Designing a nanobody against an Erysipelotrichales phosphoesterase

The nanobody covers a patch of this Erysipelotrichales phosphoesterase where a loop bearing tyrosine, methionine and leucine lies beside hydrophobic strand residues and part of a helix, with several glutamates nearby.

Target sequence: MKIGIISDTHNVLRNDVLEELQTCDYILHAGDIMKEEILEKLKKTAPLIVVKGNNDYLMLNEEEYFTLAGYRFYMVHQIGEKKDVDFYIYGHSHRYECYIQNGVQYLNPGSCGRKRFSLPLTYIILILNPNGYEIIQKDVQ

Starting nanobody: QLQLVESGGGLVQAGGSMRLSCAASRNIATLVVGWHRQAPGKQRELVAKIQRTSTDYADSVKGRFTISRDNTKNTVYLQMNSLKVEDTAVYYCAAVVGPFLEIYWGQGTQVTVSS

Predicted starting complex, target first:
Amino acid sequence: MKIGIISDTHNVLRNDVLEELQTCDYILHAGDIMKEEILEKLKKTAPLIVVKGNNDYLMLNEEEYFTLAGYRFYMVHQIGEKKDVDFYIYGHSHRYECYIQNGVQYLNPGSCGRKRFSLPLTYIILILNPNGYEIIQKDVQ
Amino acid sequence: QLQLVESGGGLVQAGGSMRLSCAASRNIATLVVGWHRQAPGKQRELVAKIQRTSTDYADSVKGRFTISRDNTKNTVYLQMNSLKVEDTAVYYCAAVVGPFLEIYWGQGTQVTVSS
Repeated sequence: MKIGIISDTHNVLRNDVLEELQTCDYILHAGDIMKEEILEKLKKTAPLIVVKGNNDYLMLNEEEYFTLAGYRFYMVHQIGEKKDVDFYIYGHSHRYECYIQNGVQYLNPGSCGRKRFSLPLTYIILILNPNGYEIIQKDVQ
Repeated sequence: QLQLVESGGGLVQAGGSMRLSCAASRNIATLVVGWHRQAPGKQRELVAKIQRTSTDYADSVKGRFTISRDNTKNTVYLQMNSLKVEDTAVYYCAAVVGPFLEIYWGQGTQVTVSS
């Protein structure tokens, strides 16, 4: 199972990111999508799970719990309280982060949309298998 | 999977008040729930939304309308005060069910504000 994980697109969906997402089984968006047209384009690309970011005015839930390929996920825009899950997905900082704490895999894909200061544009490809998973950091440009 | 039933609409004089109710068929405490309206010949617009305790309003209704919820009754309310003729519309309740962003709509309730 191939999952595209993006965040903080801020009205920008780059063509190379979109082309990669077209090959994914699911898209996870950790918030700050802003334009409804970006939301609609992502929905047409693959099954989409999205949470509300600080700058979103769309009807989006603040958090989502879900299971994909037997793995438990929690997604929220701003990292907060610990959750009993396999994957904790968040955004907000525009910084790629990938670490394990107390058996939970934390993932921030960074931003793949609008360049913010000197931060690189990034996203994540997550490959789920019955016996494990692979996290691939993708750099845009 | 989720049913929403609006009630409380009707005819009211300008300057008057009215409370709309949106009853849900199941627990909506963690869902974003919104009131939308559609006037004749206009696009449907979001009027107010609530998620947990966070509320947001369209500029045209700020200070006049209040959204609230009673989670023991799975019900969301829209208190409408200082009503204007421009508030005449069909009012719809909507809720978003995750994880795949499914939006459920009620049937709508007519609000008519007479001068």

Every structure here is predicted, and every verdict on binding is computed from those structures rather than measured. Numbering runs sequentially along each chain, without an antibody scheme. Residues belong to the binder unless marked as the target's. Each variant is compared with its parent, the best design so far.

1. Problem: R52 in CDR2 forms a salt bridge with target E63, and A94 in CDR3 grazes target M59. Assess whether R52Y+A94F damages predicted binding. Solution: It does; binding suffers, and the parent stays. Y52 hydrogen-bonds to target E63 and F94 rests against target M59, but V32 and K49 lose that methionine. Either the lost charge pairing or crowding by the phenylalanine could be responsible.

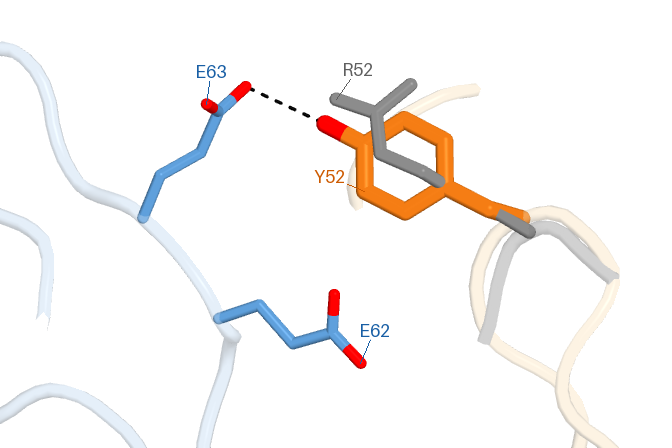
R52Y beside target E62 and E63, with the old side chain gray, the new one orange and target residues blue. Each close-up shows one of several predicted models, with close polar atoms joined by dashes; the text goes by what most predictions agree on, which may be fewer bonds.

2. Problem: Q51 in CDR2 contacts target N61 and E62, hydrogen-bonding to the latter's backbone. F100 in CDR3 lies against target Y26, P47 and I49. In the model, does Q51H+F100L tighten or loosen the complex? Solution: Neither; it is about level, and the parent stays. H51 loses the hydrogen bond, while L100 keeps all three partners, suggesting that an aliphatic side chain can serve there.

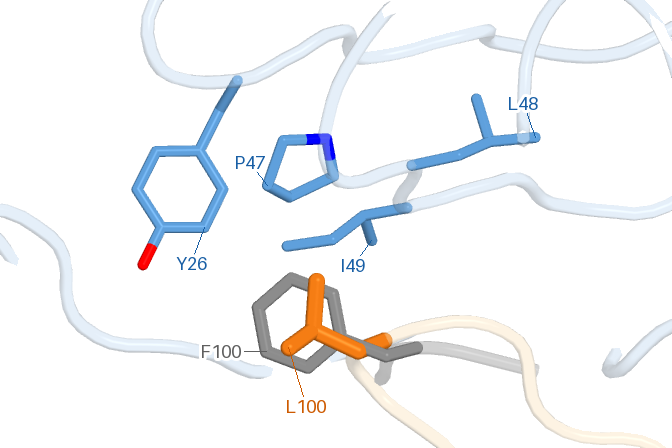
F100L with target Y26, P47, L48 and I49.

3. Problem: R52 pairs with target E63, and G98 in CDR3 skims target N61 and E64. Were the binder to carry R52P+G98L, how would it fare? Solution: It is predicted to do far worse than the parent. No reliable bound arrangement emerges, so contacts cannot be read. Adding proline and removing glycine both restrict the backbone, which may distort the loops.

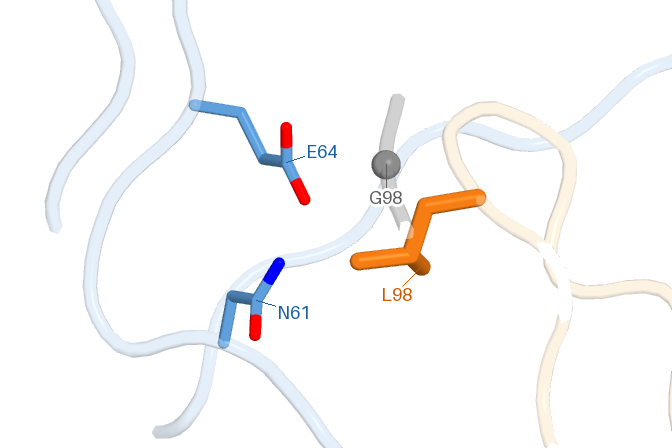
G98L with target N61 and E64.

4. Problem: In CDR3, P99 contacts target I49 and F66, while F100 covers target Y26, P47 and I49. Assess whether P99F+F100L damages binding. Solution: It doesn't; predicted binding is stable, though the parent is retained. F99 keeps both strand partners, L100 keeps only target I49, and framework L46 gains target Y57 and L58. Gains and losses may roughly cancel.

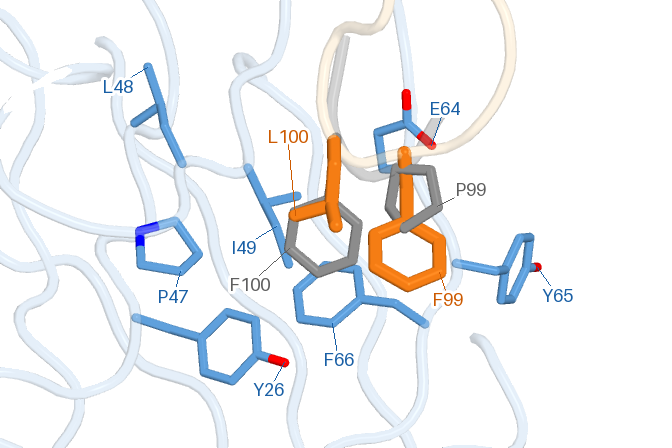
P99F+F100L with target Y26, P47, I49 and F66.

5. Problem: G98 makes only glancing contact with target N61 and E64. Does G98D alone tighten or loosen the modelled complex? Solution: It loosens it greatly, leaving no dependable placement of the binder. Aspartate might be repelled by the nearby target glutamates. Since the variant carrying leucine here also fails, a need for glycine's small size or flexibility is the simpler inference.

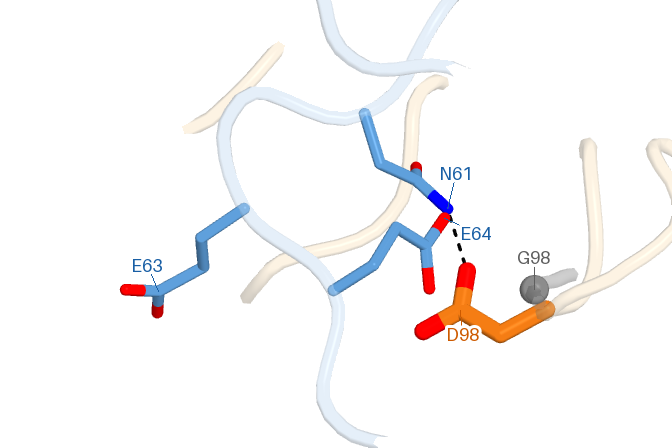
G98D with target N61, E63 and E64.

6. Problem: R52 bridges to target E63, and F100 sits against target Y26, P47 and I49. How would a binder carrying R52N+F100M fare? Solution: Worse than the parent, by prediction. M100 keeps the same three partners, whereas N52 merely brushes target E62. The missing salt bridge is a plausible cause, although the methionine may contribute.

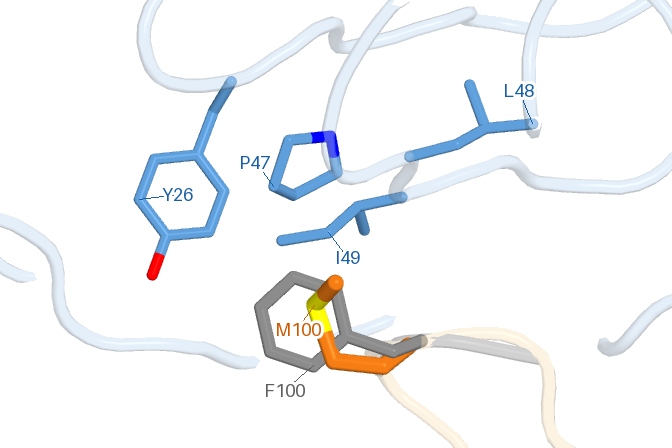
F100M with target Y26, P47, L48 and I49.

7. Problem: D56 in CDR2 grazes target Y57. V96 in CDR3 contacts target M59 and makes a backbone hydrogen bond to target N61. Assess whether D56S+V96L damages binding. Solution: It does; predicted binding suffers. S56 has no lasting contact, and L96 spans target M59, L60 and N61 without the hydrogen bond. H36 and K49 lose target M59, so packing around this loop may be disturbed.

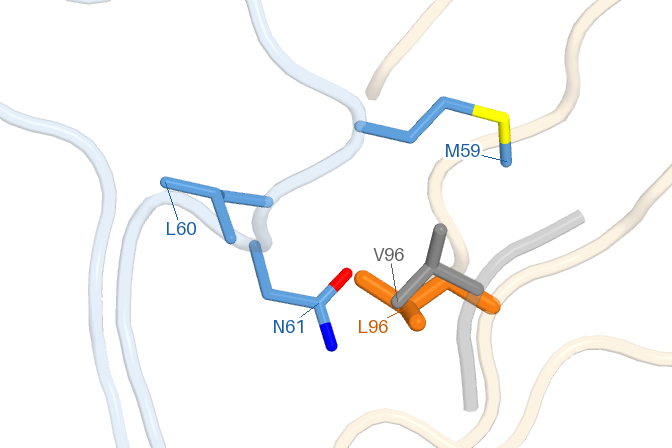
V96L with target M59, L60 and N61.

8. Problem: L31 in CDR1 hardly reaches target N61, while P99 rests on target I49 and F66. In the model, does L31H+P99Y tighten or loosen the complex? Solution: It loosens it greatly. H31 remains marginal, Y99 keeps both partners and adds target E64, and other residues gain contact with target Y57. These contacts do not explain the decline.

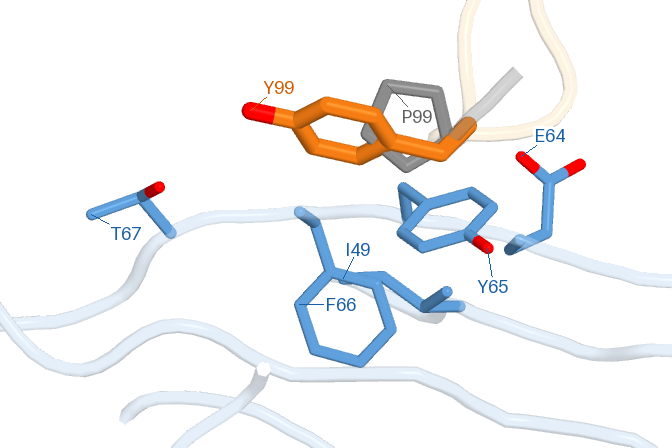
P99Y with target I49, E64 and F66.

9. Problem: V33 in CDR1 brushes target M59, and R52 pairs with target E63. Were the binder to carry V33W+R52H, how would it fare? Solution: It is expected to bind worse, so the starting design remains the parent. W33 adds no real packing despite its bulk, and H52 holds no steady contact. Losing the salt bridge again accompanies a decline, though never as the sole change.

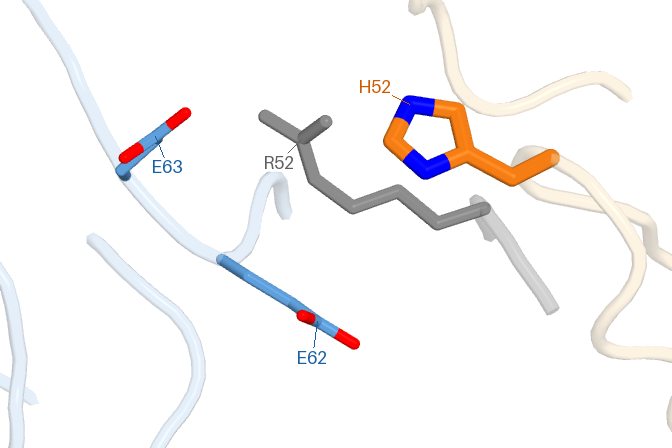
R52H with target E62 and E63.

10. Problem: V32 in CDR1 contacts target M59, L60 and N61, and V96 contacts target M59. Both make backbone hydrogen bonds to target N61. Assess whether V32L+V96L damages binding. Solution: It doesn't; predicted binding improves, and this variant becomes the parent. Both leucines lie against target M59 and L60, giving up those hydrogen bonds. Framework L46 gains target Y57 and L58, and the V47 backbone bonds to target Y57. The longer side chains may seat this hydrophobic loop better. V96L also appears in variant 7, so its accompanying replacement evidently matters.

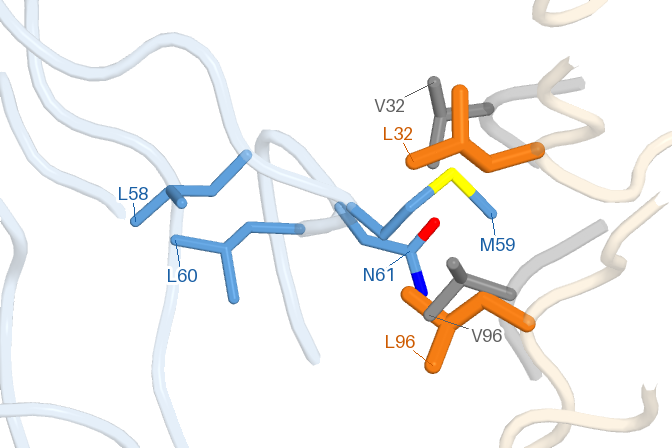
V32L+V96L with target L58, M59, L60 and N61.

11. Problem: A58 in CDR2 touches target Y57 and makes a backbone hydrogen bond to it, while V97 in CDR3 has no stable contact. Does A58I+V97I tighten or loosen the modelled complex? Solution: It tightens it, and both replacements carry forward. I58 keeps both interactions, I97 still lacks a partner, and P99 gains target E64. Isoleucine may cover the tyrosine more fully or steady CDR3, but the two effects cannot be separated.

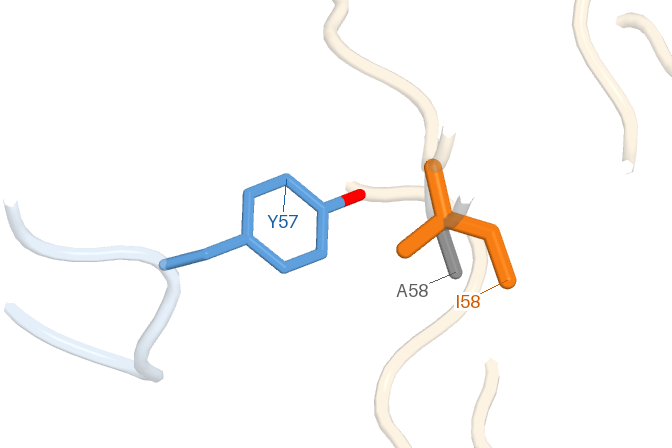
A58I with target Y57.

12. Problem: L32 rests on target M59 and L60. D56 now lies against target Y57 and bonds to it through the backbone. How would a binder carrying L32I+D56S fare? Solution: The prediction puts it below the parent. I32 adds target N61 and S56 keeps only the hydrogen bond, while V47 and I58 lose their backbone bonds to target Y57. A poorer hold on that tyrosine is a likely cause.

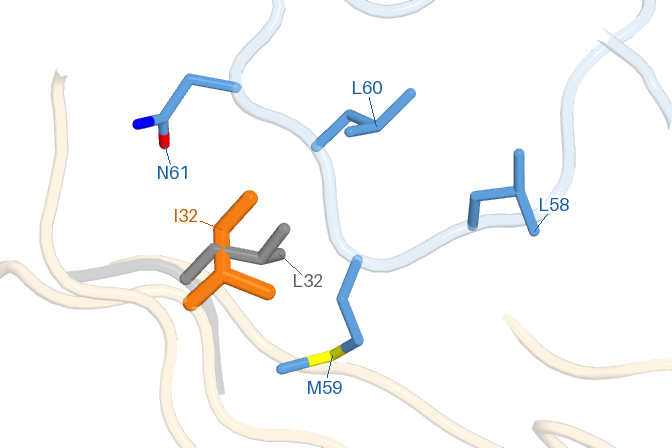
L32I with target L58, M59, L60 and N61.

13. Problem: Q51 now hydrogen-bonds to target N61, and the binder's own Y57, in CDR2, grazes the target's Y57. Assess whether Q51T+Y57M damages binding. Solution: It doesn't; computed binding is about the same, and the parent stays. T51 loses steady contact, M57 remains peripheral, and D56 loses its backbone bond to target Y57. Neither hydrogen bond appears essential.

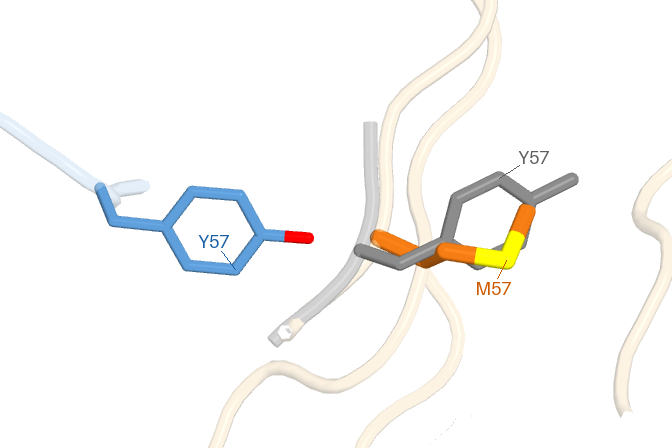
Binder Y57M with target Y57.

14. Problem: P99 sits against target I49, E64 and F66. In the model, does P99K tighten or loosen the complex? Solution: It loosens it. K99 retains only target F66 and forms no salt bridge with target E64. A flexible, charged side chain probably suits this largely hydrophobic strand surface less well than proline's compact ring.

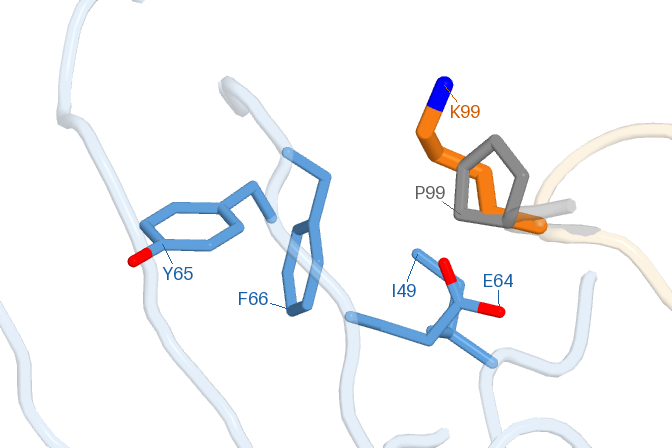
P99K with target I49, E64, Y65 and F66.

15. Problem: L101 in CDR3 contacts target L39 and K43 on the helix and target V50 on a strand. Were the binder to carry L101N, how would it fare? Solution: It is predicted to bind better and becomes the parent. N101 gives up target L39 but keeps the other two. It hydrogen-bonds to target K43 through both backbone and side chain, and also to the backbone of target M59, which residue I103 now touches too. Asparagine likely satisfies polar groups that leucine cannot.

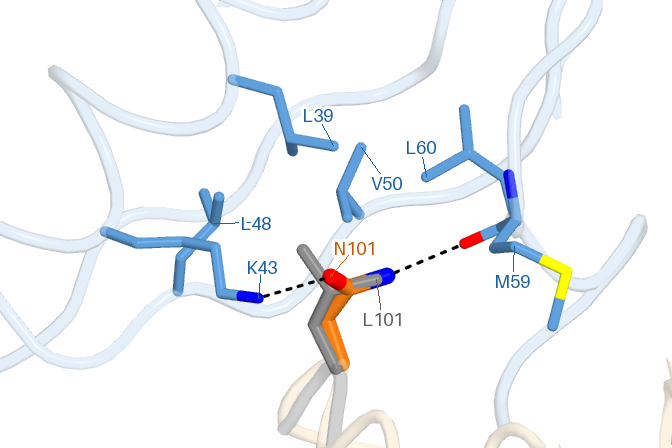
L101N with target L39, K43, V50 and M59.

16. Problem: L96 lies against target M59, L60 and N61. Assess whether L96I damages binding. Solution: It does; modelled binding suffers. I96 keeps the same partners, but I103 loses target M59. The two isomers match in size, so branching nearer the backbone probably upsets the fit around the methionine.

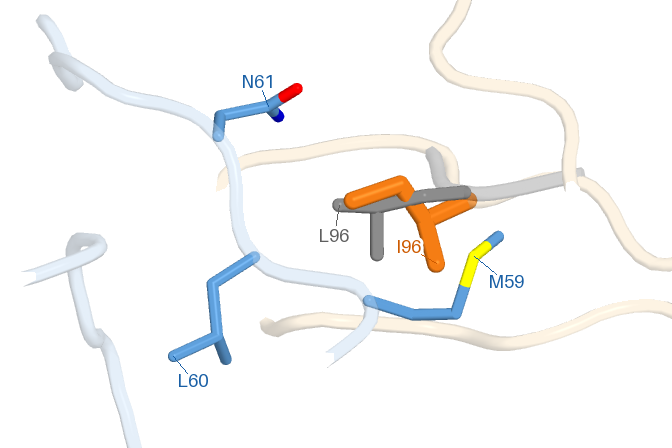
L96I with target M59, L60 and N61.

17. Problem: G34 in CDR1 just reaches target M59, and I103 in CDR3 rests against it. Does G34S+I103L tighten or loosen the computed complex? Solution: It loosens it greatly. Both new residues only graze the methionine. New hydrogen bonds form elsewhere, but L32, H36 and L46 lose target L60, M59 and Y57, respectively. Those bonds apparently cannot make up for the lost packing along the loop.

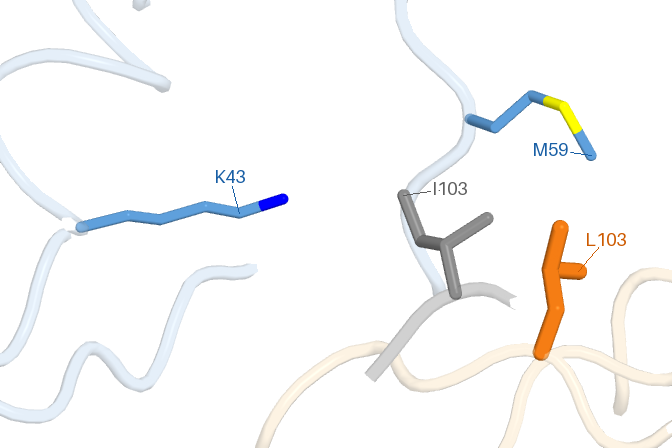
I103L with target K43 and M59.

18. Problem: A94 brushes target M59, and P99 contacts target I49 and F66. How would a binder carrying A94I+P99W fare? Solution: Far worse than the parent, by prediction, with no trustworthy bound structure. Both replacements add bulk, so crowding is plausible, but neither can be blamed alone.

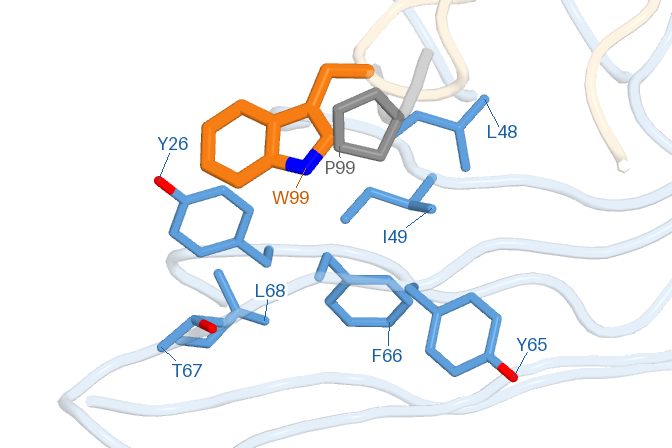
P99W with target Y26, I49 and F66.

The best design is variant 15, which carries V32L+A58I+V96L+V97I+L101N. Its interface is confidently modelled, and it is predicted to bind far better than the start.

Final nanobody: QLQLVESGGGLVQAGGSMRLSCAASRNIATLLVGWHRQAPGKQRELVAKIQRTSTDYIDSVKGRFTISRDNTKNTVYLQMNSLKVEDTAVYYCAALIGPFNEIYWGQGTQVTVSS

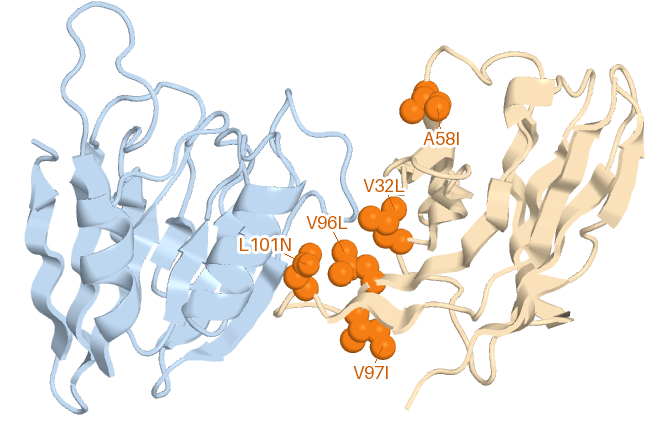
The whole final complex, with the target pale blue, the binder pale orange and side chains that differ from the start as orange spheres.

The predictions favor a binder that wraps the target loop from Y57 to N61 in closely fitted, mostly hydrophobic side chains. Leucines at 32 and 96, together with H36 and I103, surround target M59, while L46, K49, D56, I58 and the V47 backbone hold target Y57. Over the strands, they favor proline at 99 and a hydrophobic residue such as phenylalanine at 100. At 101 they prefer asparagine, which links target K43 to the backbone of target M59.

They argue against replacing G98, putting lysine at 99 or exchanging leucine for isoleucine at 96. Evidence from paired replacements is less certain, but it warns against D56S, added bulk at 94, tyrosine or tryptophan at 99, and G34S+I103L. It also supports keeping R52, although that residue's salt bridge is not among the final contacts.